The target is adenosylmethionine decarboxylase from a Nanoarchaeota archaeon, and the binder is a nanobody. Every structure and binding outcome here is computed, not measured.

Target sequence: MKVSKIDGQGNHLLLECYDGNFDSLNDENLIKNFLEILPSKLKLNKISEAQVVGYNKEELESGISGMIMMAESHISIHTYPKKNFAVADVFSCKEFNVEECLRILKNRFGFKKINKKLIVREYERD

Starting nanobody: QVQLVESGGGLVQVGGSLRLSCVVSGSNFNVDLVGWYRQAPGKRREMVADIQVHGVTEYAGSVKGRFTISRDNAKKTSYLQMNNVKPEDTGVYYCRLESPEDYWGQGTQVTVSS

The two are predicted to dock like this:
């Protein structure tokens, strides 16, 4: 059987965000707004509303999780407000401006340090 | 529908102070980032300062320590306190609301004279 060649590339930005503002990281509305804004600023097209869910566990482990879908892409964030910390992911088949993503995270949540890793996904070829 | 109106511009002497205001209507002011930008003749519009709903701020290096941005969420108003102004601060100052569609005011002129 002949299998069609699939050529593709995905860029997955992995972020660890430190020293953020507690009130911002603990604000579901602000996190929803961040997820609604970021696609347009990265020139990506959202296909869903942002979904944001608060999570209570141990006092230091409580936080907020959020996600938004884009065509063949997504953005996610998980905050730990009492640790002033968050992790975020941006995956897209399109190139996007990483520095703009970092600017928005810093300006909206006050992170002083962001560790980033960009992983390029390539599809198998015959 | 979303409108931003700047005020408080004018003539100010080098080393002086001026306070700009931006009143916002028709928006989700309580979640959006508010920013101040400026443009000198023949130059690109540049960021001066921004502030988010919980008071997290960012400043351009050229104004840090001299300018202070603030916001009053109940009045849907942002302020830019400009202290120790310099000739290079001359320009039109614009208020910006960062949302999926960026919104801008019409600008207010600040002129620094010796």
């Amino acid at each position: 059987m002949k299998v069609s060649k699939i050529d593709g590339q995905g860029n997955h930005l992995l972020l660890e965000c430190y020293d953020g503002n507690f009130d911002s990281l603990n604000d579901e509305n602000l996190i929803k707004n961040f997820l609604e804004i970021l696609p347009s600023k990265l020139k990506l097209n959202k296909i869903s509303e942002a979904q944001v869910v608060g999570y209570n566990k141990e006092e230091l482990e409580s936080g907020i999780s959020g996600m938004i879908m884009m065509a063949e892409s997504h953005i996610s964030i998980h905050t730990y407000p009492k640790k002033n910390f968050a992790v975020a992911d941006v995956f897209s088949c399109k190139e996007f401006n990483v520095e703009e993503c970092l600017r928005i995270l810093k300006n909206r949540f006050g992170f002083k340090k962001i560790n980033k890793k960009l992983i390029v996904r390539e599809y198998e070829r015959d | 529908q979303v409108q931003l109106v700047e005020s408080g511009g004018g003539l100010v002497q080098v080393g002086g102070s001026l306070r700009l205001s931006c009143v916002v209507s028709g928006s989700n002011f309580n979640v959006d980032l508010v920013g101040w930008y400026r443009q000198a003749p023949g130059k690109r519009r540049e960021m001066v300062a921004d502030i988010q709903v919980h008071g997290v701020t960012e400043y351009a290096g050229s104004v840090k320590g001299r300018f202070t941005i603030s916001r009053d969420n109940a009045k849907k108003t942002s302020y830019l306190q400009m202290n120790n102004v310099k000739p290079e601060d001359t320009g039109v100052y614009y208020c910006r609301l960062e949302s999926p569609e960026d919104y801008w005011g019409q600008g207010t002129q600040v002129t620094v004279s010796s």

Residues are numbered sequentially along each chain, not by an antibody scheme. The nanobody sits on a largely helical face of the target. In CDR1, Val31 rests against target Asn29 and Asn33, and Leu33 against target Asn107. CDR2 forms hydrogen bonds with target Ser24, Asp27, Asn107 and Arg108, while the acidic Glu98 and Asp102 of CDR3 meet target Lys41, Arg103 and Arg108. Each step makes substitutions in the current lead, the best nanobody so far.

## Step 1

With glycine in place of Asp32 and tyrosine in place of Asp102, does the nanobody hold the target as well as before?

Prediction: No, far less well, and no reliable pose emerges. Asp32 hydrogen-bonds to target Asn33, and Asp102 forms a salt bridge with target Lys41. Glycine has no side chain and tyrosine no charge, so either loss could matter. The starting design remains the lead.

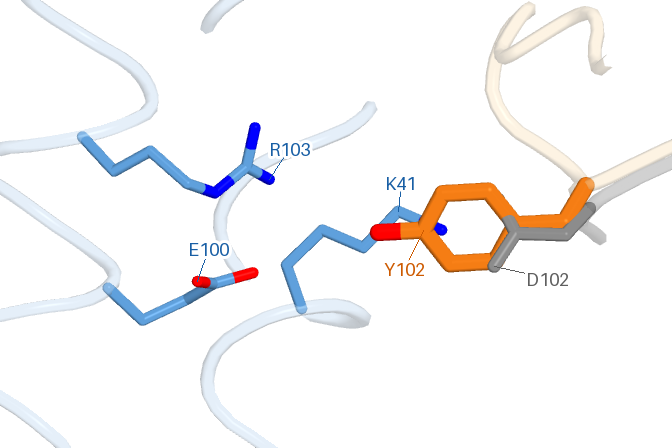
Tyrosine in place of Asp102, overlaid on the earlier pose near target Lys41 and Arg103, with the old side chain gray, the new one orange and target residues blue. Each close-up shows one of several predicted models, with close polar atoms joined by dashes; only those that persist from model to model count as bonds in the text.

## Step 2

How does leucine in place of Asp50, with asparagine in place of Glu98, rank against the current lead?

Prediction: Far below it, with no dependable placement. Leucine cannot make Asp50's hydrogen bond to target Asn107. Asparagine, short and neutral, cannot reproduce Glu98's salt bridges to target Arg103 and Arg108.

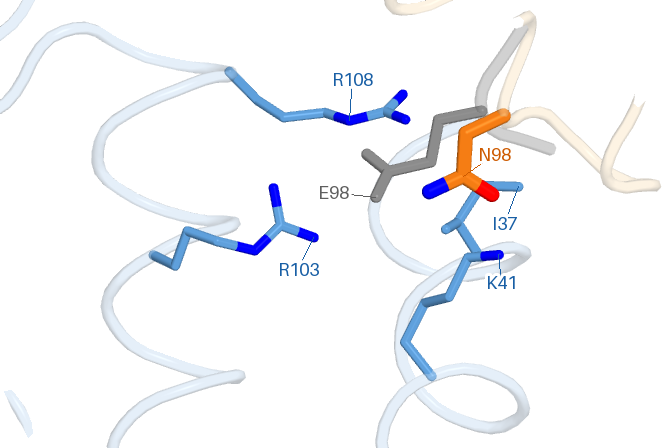
Asparagine in place of Glu98, overlaid on the earlier pose near target Lys41, Arg103 and Arg108.

## Step 3

Do methionine in place of Asp50, glutamate in place of His54 and threonine in place of Asp102 improve recognition?

Prediction: No, it worsens sharply, and the pose is uncertain. His54 lies against target Asp23, Ser24 and Asp27, hydrogen-bonding to the last, so glutamate would probably be repelled. The other substitutions remove the partners of target Asn107 and Lys41.

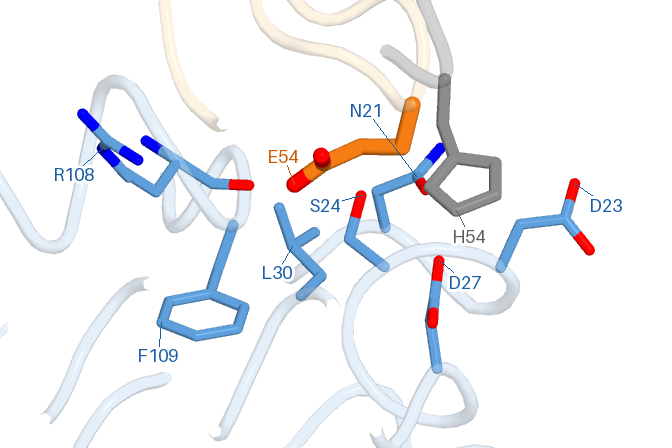
Glutamate in place of His54, overlaid on the earlier pose near target Asp23, Ser24 and Asp27.

## Step 4

Do leucine in place of Glu98, glutamate in place of Ser99 and phenylalanine in place of Pro100 strengthen the hold?

Prediction: No, it weakens greatly, leaving no trustworthy pose. In the lead, Ser99's backbone bonds to target Lys41 and Pro100 rests on target Ile37. Moving the acid along one position while removing proline's rigidity may spoil CDR3's fit to the target arginines.

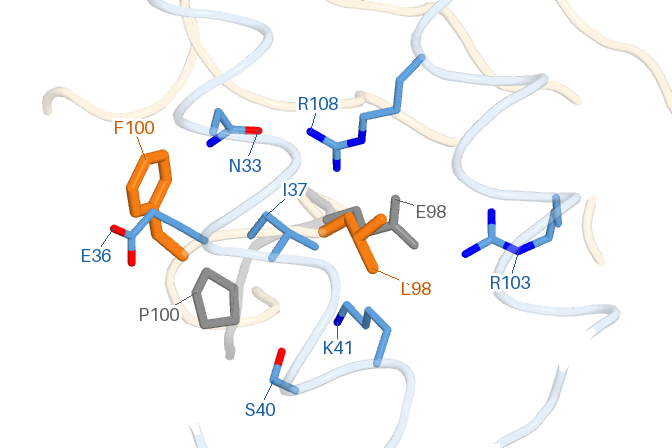
Leucine in place of Glu98 and phenylalanine in place of Pro100, overlaid on the earlier pose near target Ile37, Arg103 and Arg108.

## Step 5

Do asparagine in place of Gln52, tyrosine in place of Val53 and proline in place of Glu101 favour binding or disfavour it?

Prediction: They favour it, and this variant becomes the lead. Asn52 keeps the hydrogen bonds to target Ser24 and the Arg108 backbone with a shorter, less flexible side chain, though it packs less against Arg108. Tyr53 only grazes target Asp27, and position 101 has no lasting contact before or after.

Elsewhere, Val31 gains target Leu30 and Pro100 gains target Ser40, while Asp32 loses its bond to target Asn33. The loops may have settled more snugly, but no one substitution can be credited.

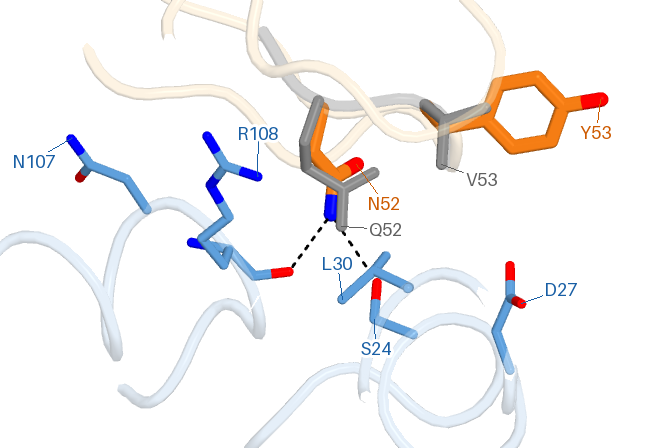
Asparagine in place of Gln52 and tyrosine in place of Val53, near target Ser24, Asp27 and Arg108.

## Step 6

Is there any benefit from tyrosine in place of His54 and glutamine in place of Glu98?

Prediction: None; the pair is a severe liability and yields no credible pose. His54 now bonds to both target Asp27 and the Asp23 backbone, an arrangement a larger ring may not fit. Glutamine keeps Glu98's length but lacks its charge.

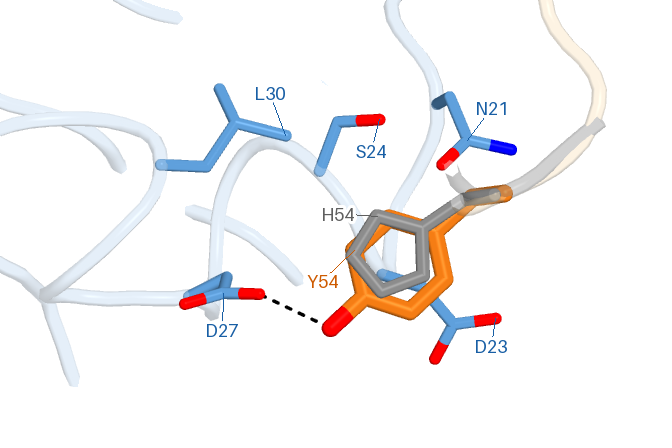
Tyrosine in place of His54, near target Asp23, Ser24 and Asp27.

## Step 7

With glutamine in place of Asp32, phenylalanine in place of Leu33 and lysine in place of Arg96, does the nanobody hold on as well?

Prediction: No, much less well, with no settled pose. Asp32 now only brushes target Asn33, and lysine keeps Arg96's positive charge near target Lys41 and Arg103. Phenylalanine crowding target Asn107, where Leu33 rests, is a plausible but unproven cause.

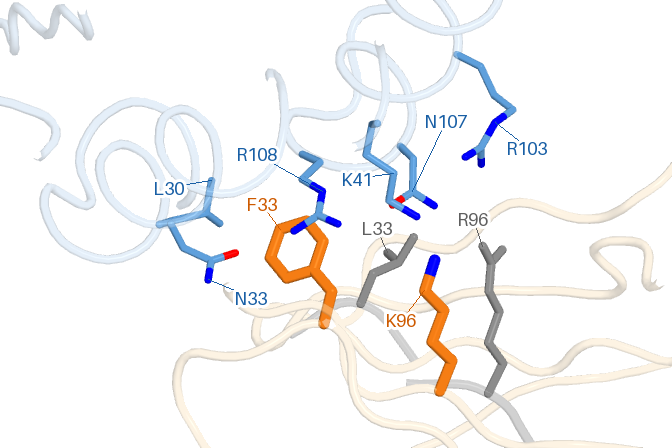
Phenylalanine in place of Leu33 and lysine in place of Arg96, near target Lys41, Arg103 and Asn107.

## Step 8

Where does lysine in place of Glu98, with tyrosine in place of Pro100, rank against the lead?

Prediction: Far below, and its position is unresolved. Lysine brings positive charge to a site lined by target Lys41, Arg103 and Arg108, likely turning attraction into repulsion. Tyrosine also replaces the compact ring lying against target Ile37 and Ser40.

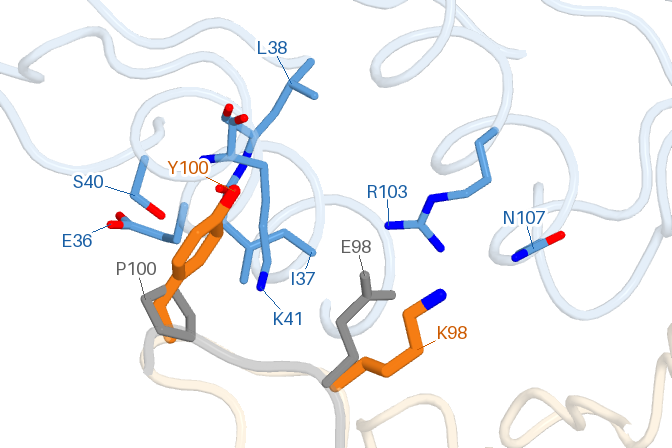
Lysine in place of Glu98 and tyrosine in place of Pro100, overlaid on the earlier pose near target Ile37, Lys41 and Arg103.

## Step 9

Do arginine in place of Asp50 and aspartate in place of Ser99 improve recognition?

Prediction: No, it deteriorates badly, with no convincing pose. Arginine puts a long, positive side chain where Asp50 bonds to target Asn107, next to target Arg108. Ser99 hardly reaches target Lys41 in this lead, and an acid there does not rescue the variant.

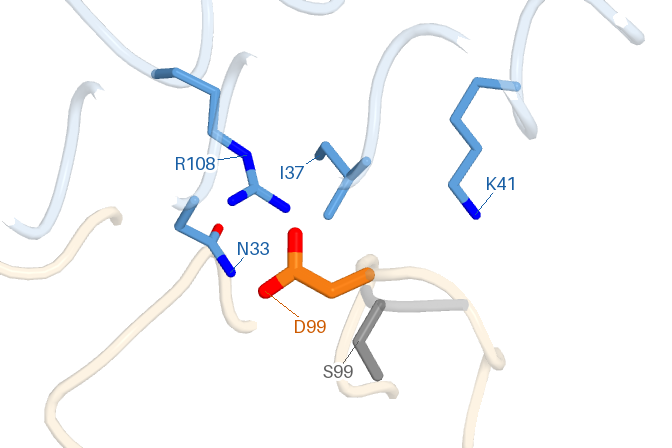
Aspartate in place of Ser99, overlaid on the earlier pose near target Ile37 and Lys41.

## Step 10

Do valine in place of Leu33 and valine in place of Tyr53 strengthen the hold?

Prediction: Yes, and both pass into the new lead. Although smaller than leucine, Val33 contacts target Arg108 as well as Asn107, perhaps because it allows a closer approach. Val53, the original residue, just skims target Asp27 and Leu30.

The gain involves trades. The hydrogen bond to target Asn107 passes from Asp50 to Glu98, Glu98 loses its salt bridge to target Arg108, and Val31 loses target Leu30.

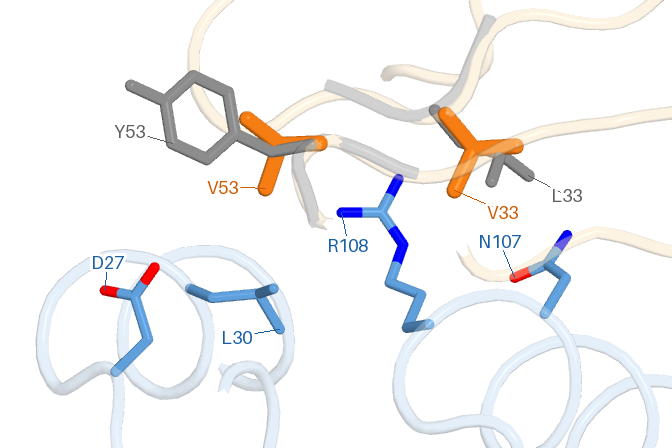
Valine in place of both Leu33 and Tyr53, near target Asp27, Leu30, Asn107 and Arg108.

## Step 11

Do threonine in place of Val31, isoleucine in place of Val33 and glutamine in place of Glu98 favour binding?

Prediction: They strongly disfavour it. Ile33 keeps valine's contacts, but Thr31 retains only target Asn29, losing Asn33 and a backbone bond to Arg108. Gln98 gives up the salt bridge to target Arg103 and scarcely meets Asn107 and Arg108, suggesting that the charge holds this loop in place. Ser99 loses its backbone bond to target Lys41, and a new bond from binder Glu58 to target Asn107 does not compensate.

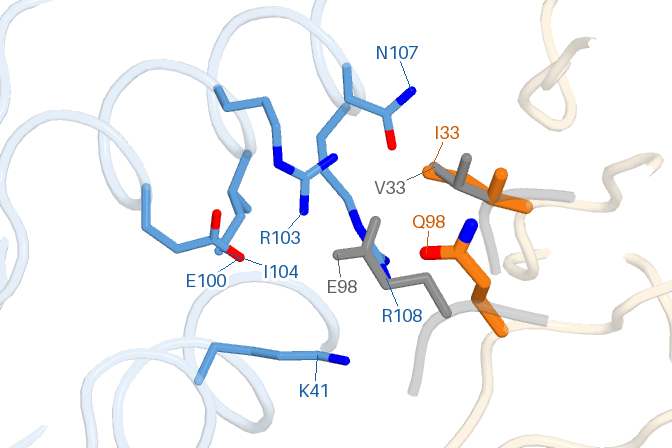
Glutamine in place of Glu98 and isoleucine in place of Val33, near target Arg103, Asn107 and Arg108.

## Step 12

Is anything gained from glutamine in place of Val53, arginine in place of Glu58 and asparagine in place of Glu98?

Prediction: No, they are a major liability, and the pose is lost. Val53 and Glu58 are peripheral, though arginine could be repelled by target Lys106, which Glu58 grazes. Losing Glu98's hold on target Arg103 and Asn107 seems the likelier cause.

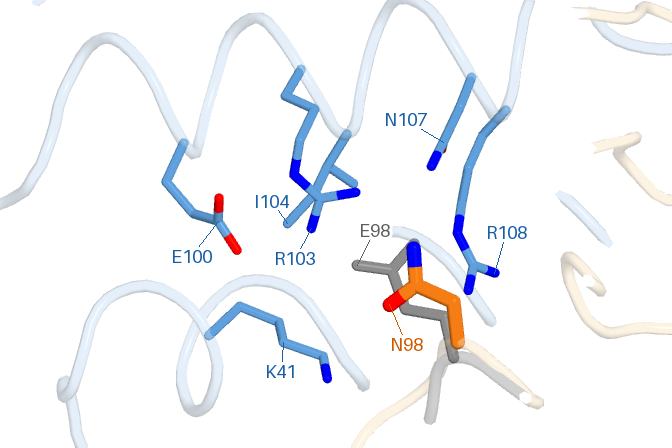
Asparagine in place of Glu98, overlaid on the earlier pose near target Arg103, Asn107 and Arg108.

## Step 13

With tyrosine in place of Asn52 and glutamine in place of Glu98, does the nanobody still hold on as well?

Prediction: No, far less well, without a reliable pose. Asn52's small amide links target Ser24 to the Arg108 backbone, which a bulky ring is unlikely to manage. Target Arg103 also loses its acidic partner.

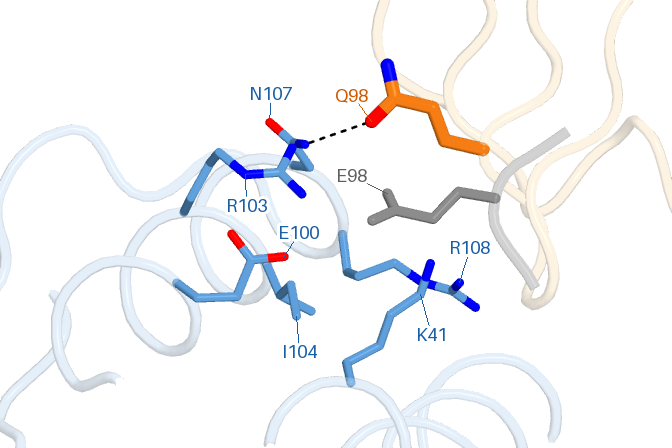
Glutamine in place of Glu98, near target Lys41, Arg103 and Arg108.

## Step 14

How does a variant with glutamine in place of Val31, phenylalanine in place of Val53 and phenylalanine in place of Pro100 rank?

Prediction: Below the lead. Gln31 keeps valine's contacts and adds target Leu30, while Phe53 only brushes target Asp27. Phe100 lies against target Ser40 instead of Ile37. Giving up that hydrophobic contact and proline's stiffness may explain the drop.

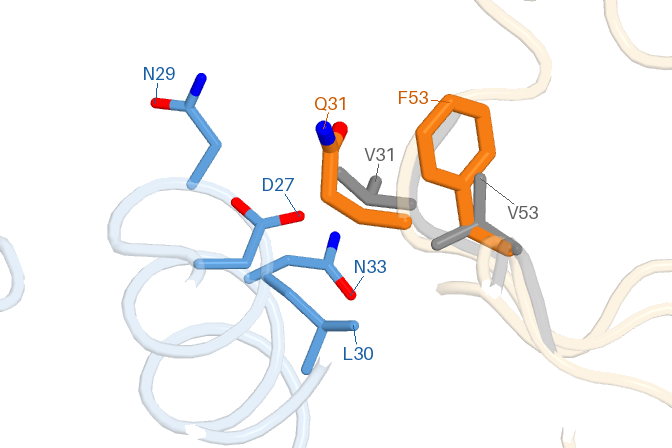
Glutamine in place of Val31 and phenylalanine in place of Val53, near target Asp27, Asn29, Leu30 and Asn33.

## Step 15

Do alanine in place of Ser99 and glutamate in place of Pro101 improve recognition?

Prediction: Yes, and this variant takes the lead. Ala99 keeps the backbone bond to target Lys41, which needs no hydroxyl. The restored Glu101 makes no steady contact.

The benefit seems indirect. Glu98 regains its salt bridge to target Arg108, at the cost of a backbone bond to it, and no longer sits close to the like-charged target Glu100. Val31 again reaches target Leu30.

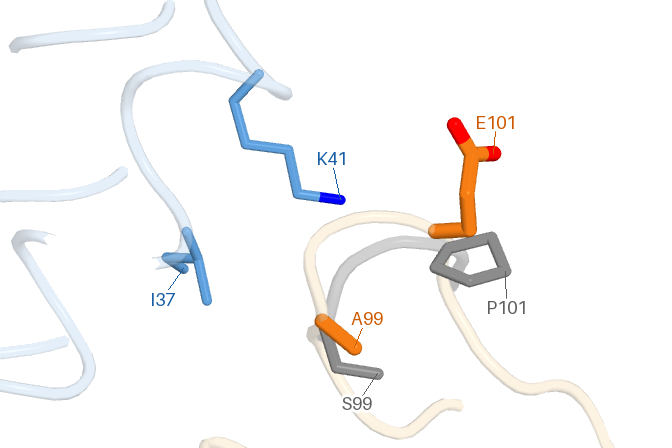
Alanine in place of Ser99 and glutamate in place of Pro101, near target Ile37 and Lys41.

## Step 16

Do glutamate in place of Val31, aspartate in place of Arg96 and tyrosine in place of Asp102 strengthen the hold?

Prediction: No, it becomes much weaker. Glu31 keeps only glancing contact with target Asn29, Asn33 and Arg108, and Tyr102 cannot form the salt bridge to target Lys41. Asp96 removes a positive charge near target Lys41 and Arg103 but finds no partner. New backbone bonds from Glu98 and Pro100 do not offset the losses.

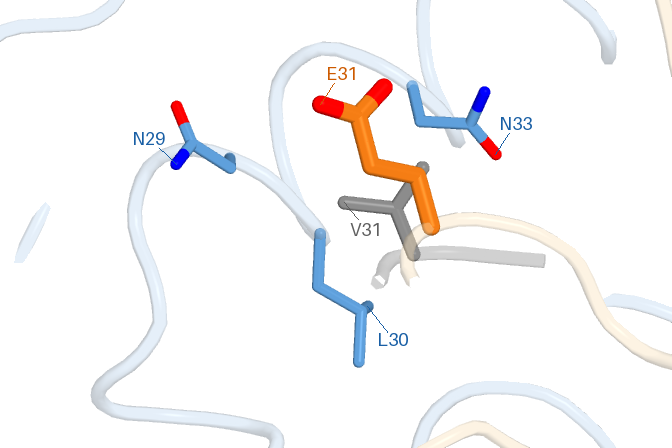
Glutamate in place of Val31, near target Asn29, Leu30 and Asn33.

## Step 17

Do arginine in place of Asn52, isoleucine in place of Val56 and aspartate in place of Glu98 favour binding?

Prediction: They disfavour it heavily, leaving the pose undetermined. Aspartate keeps the charge but may be too short to bridge target Arg103 and Arg108. Arginine could equally disrupt Asn52's bonds to target Ser24 and Arg108. Isoleucine is a milder change, against target Asn21.

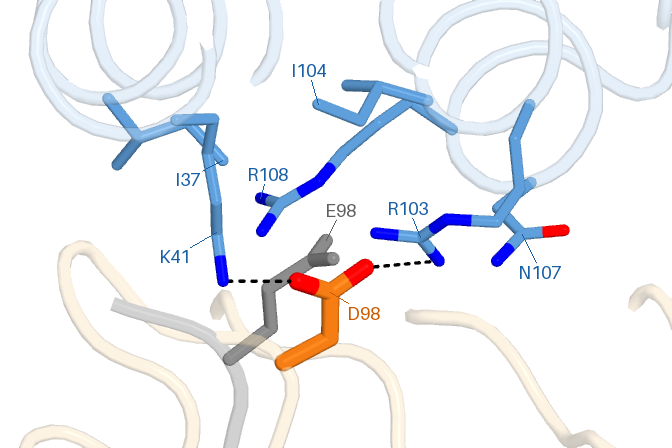
Aspartate in place of Glu98, near target Lys41, Arg103 and Arg108.

## The resulting design

The best design is the lead from step 15: QVQLVESGGGLVQVGGSLRLSCVVSGSNFNVDVVGWYRQAPGKRREMVADINVHGVTEYAGSVKGRFTISRDNAKKTSYLQMNNVKPEDTGVYYCRLEAPEDYWGQGTQVTVSS

It has valine in place of Leu33, asparagine in place of Gln52 and alanine in place of Ser99. Its modelled interface is confident, and its predicted binding is far better than the start's.

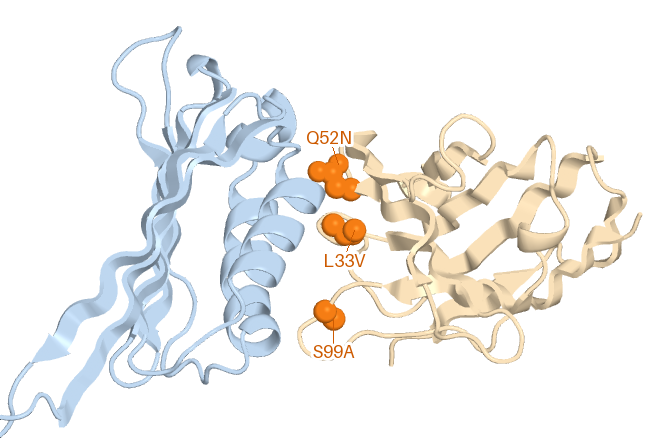
The whole final complex, with the target pale blue, the nanobody pale orange and side chains that differ from the start as orange spheres.

## What this target wants

The predictions favour acids facing the target's basic patch: Glu98 for target Arg103 and Arg108, and Asp102 for target Lys41. Every variant replacing either fares far worse, though always alongside other substitutions. The same holds for Asp50, even though its bond to target Asn107 is absent from the final design.

Around these, the predictions favour compact side chains: Val31 against target Asn29, Leu30 and Asn33, Val33 against target Asn107 and Arg108, Ala99 beside target Lys41, and Pro100 on target Ile37. In CDR2 they favour hydrogen bonding, with Asn52 linking target Ser24 and Arg108, and His54 engaging target Asp23 and Asp27. Positions 53 and 101 contribute little direct contact.

The changes to avoid, as far as combined substitutions can show, are neutralising, reversing or shortening Glu98, putting acids at 31 or 54, and placing bulky side chains at 33, 50, 52, 54 or 100.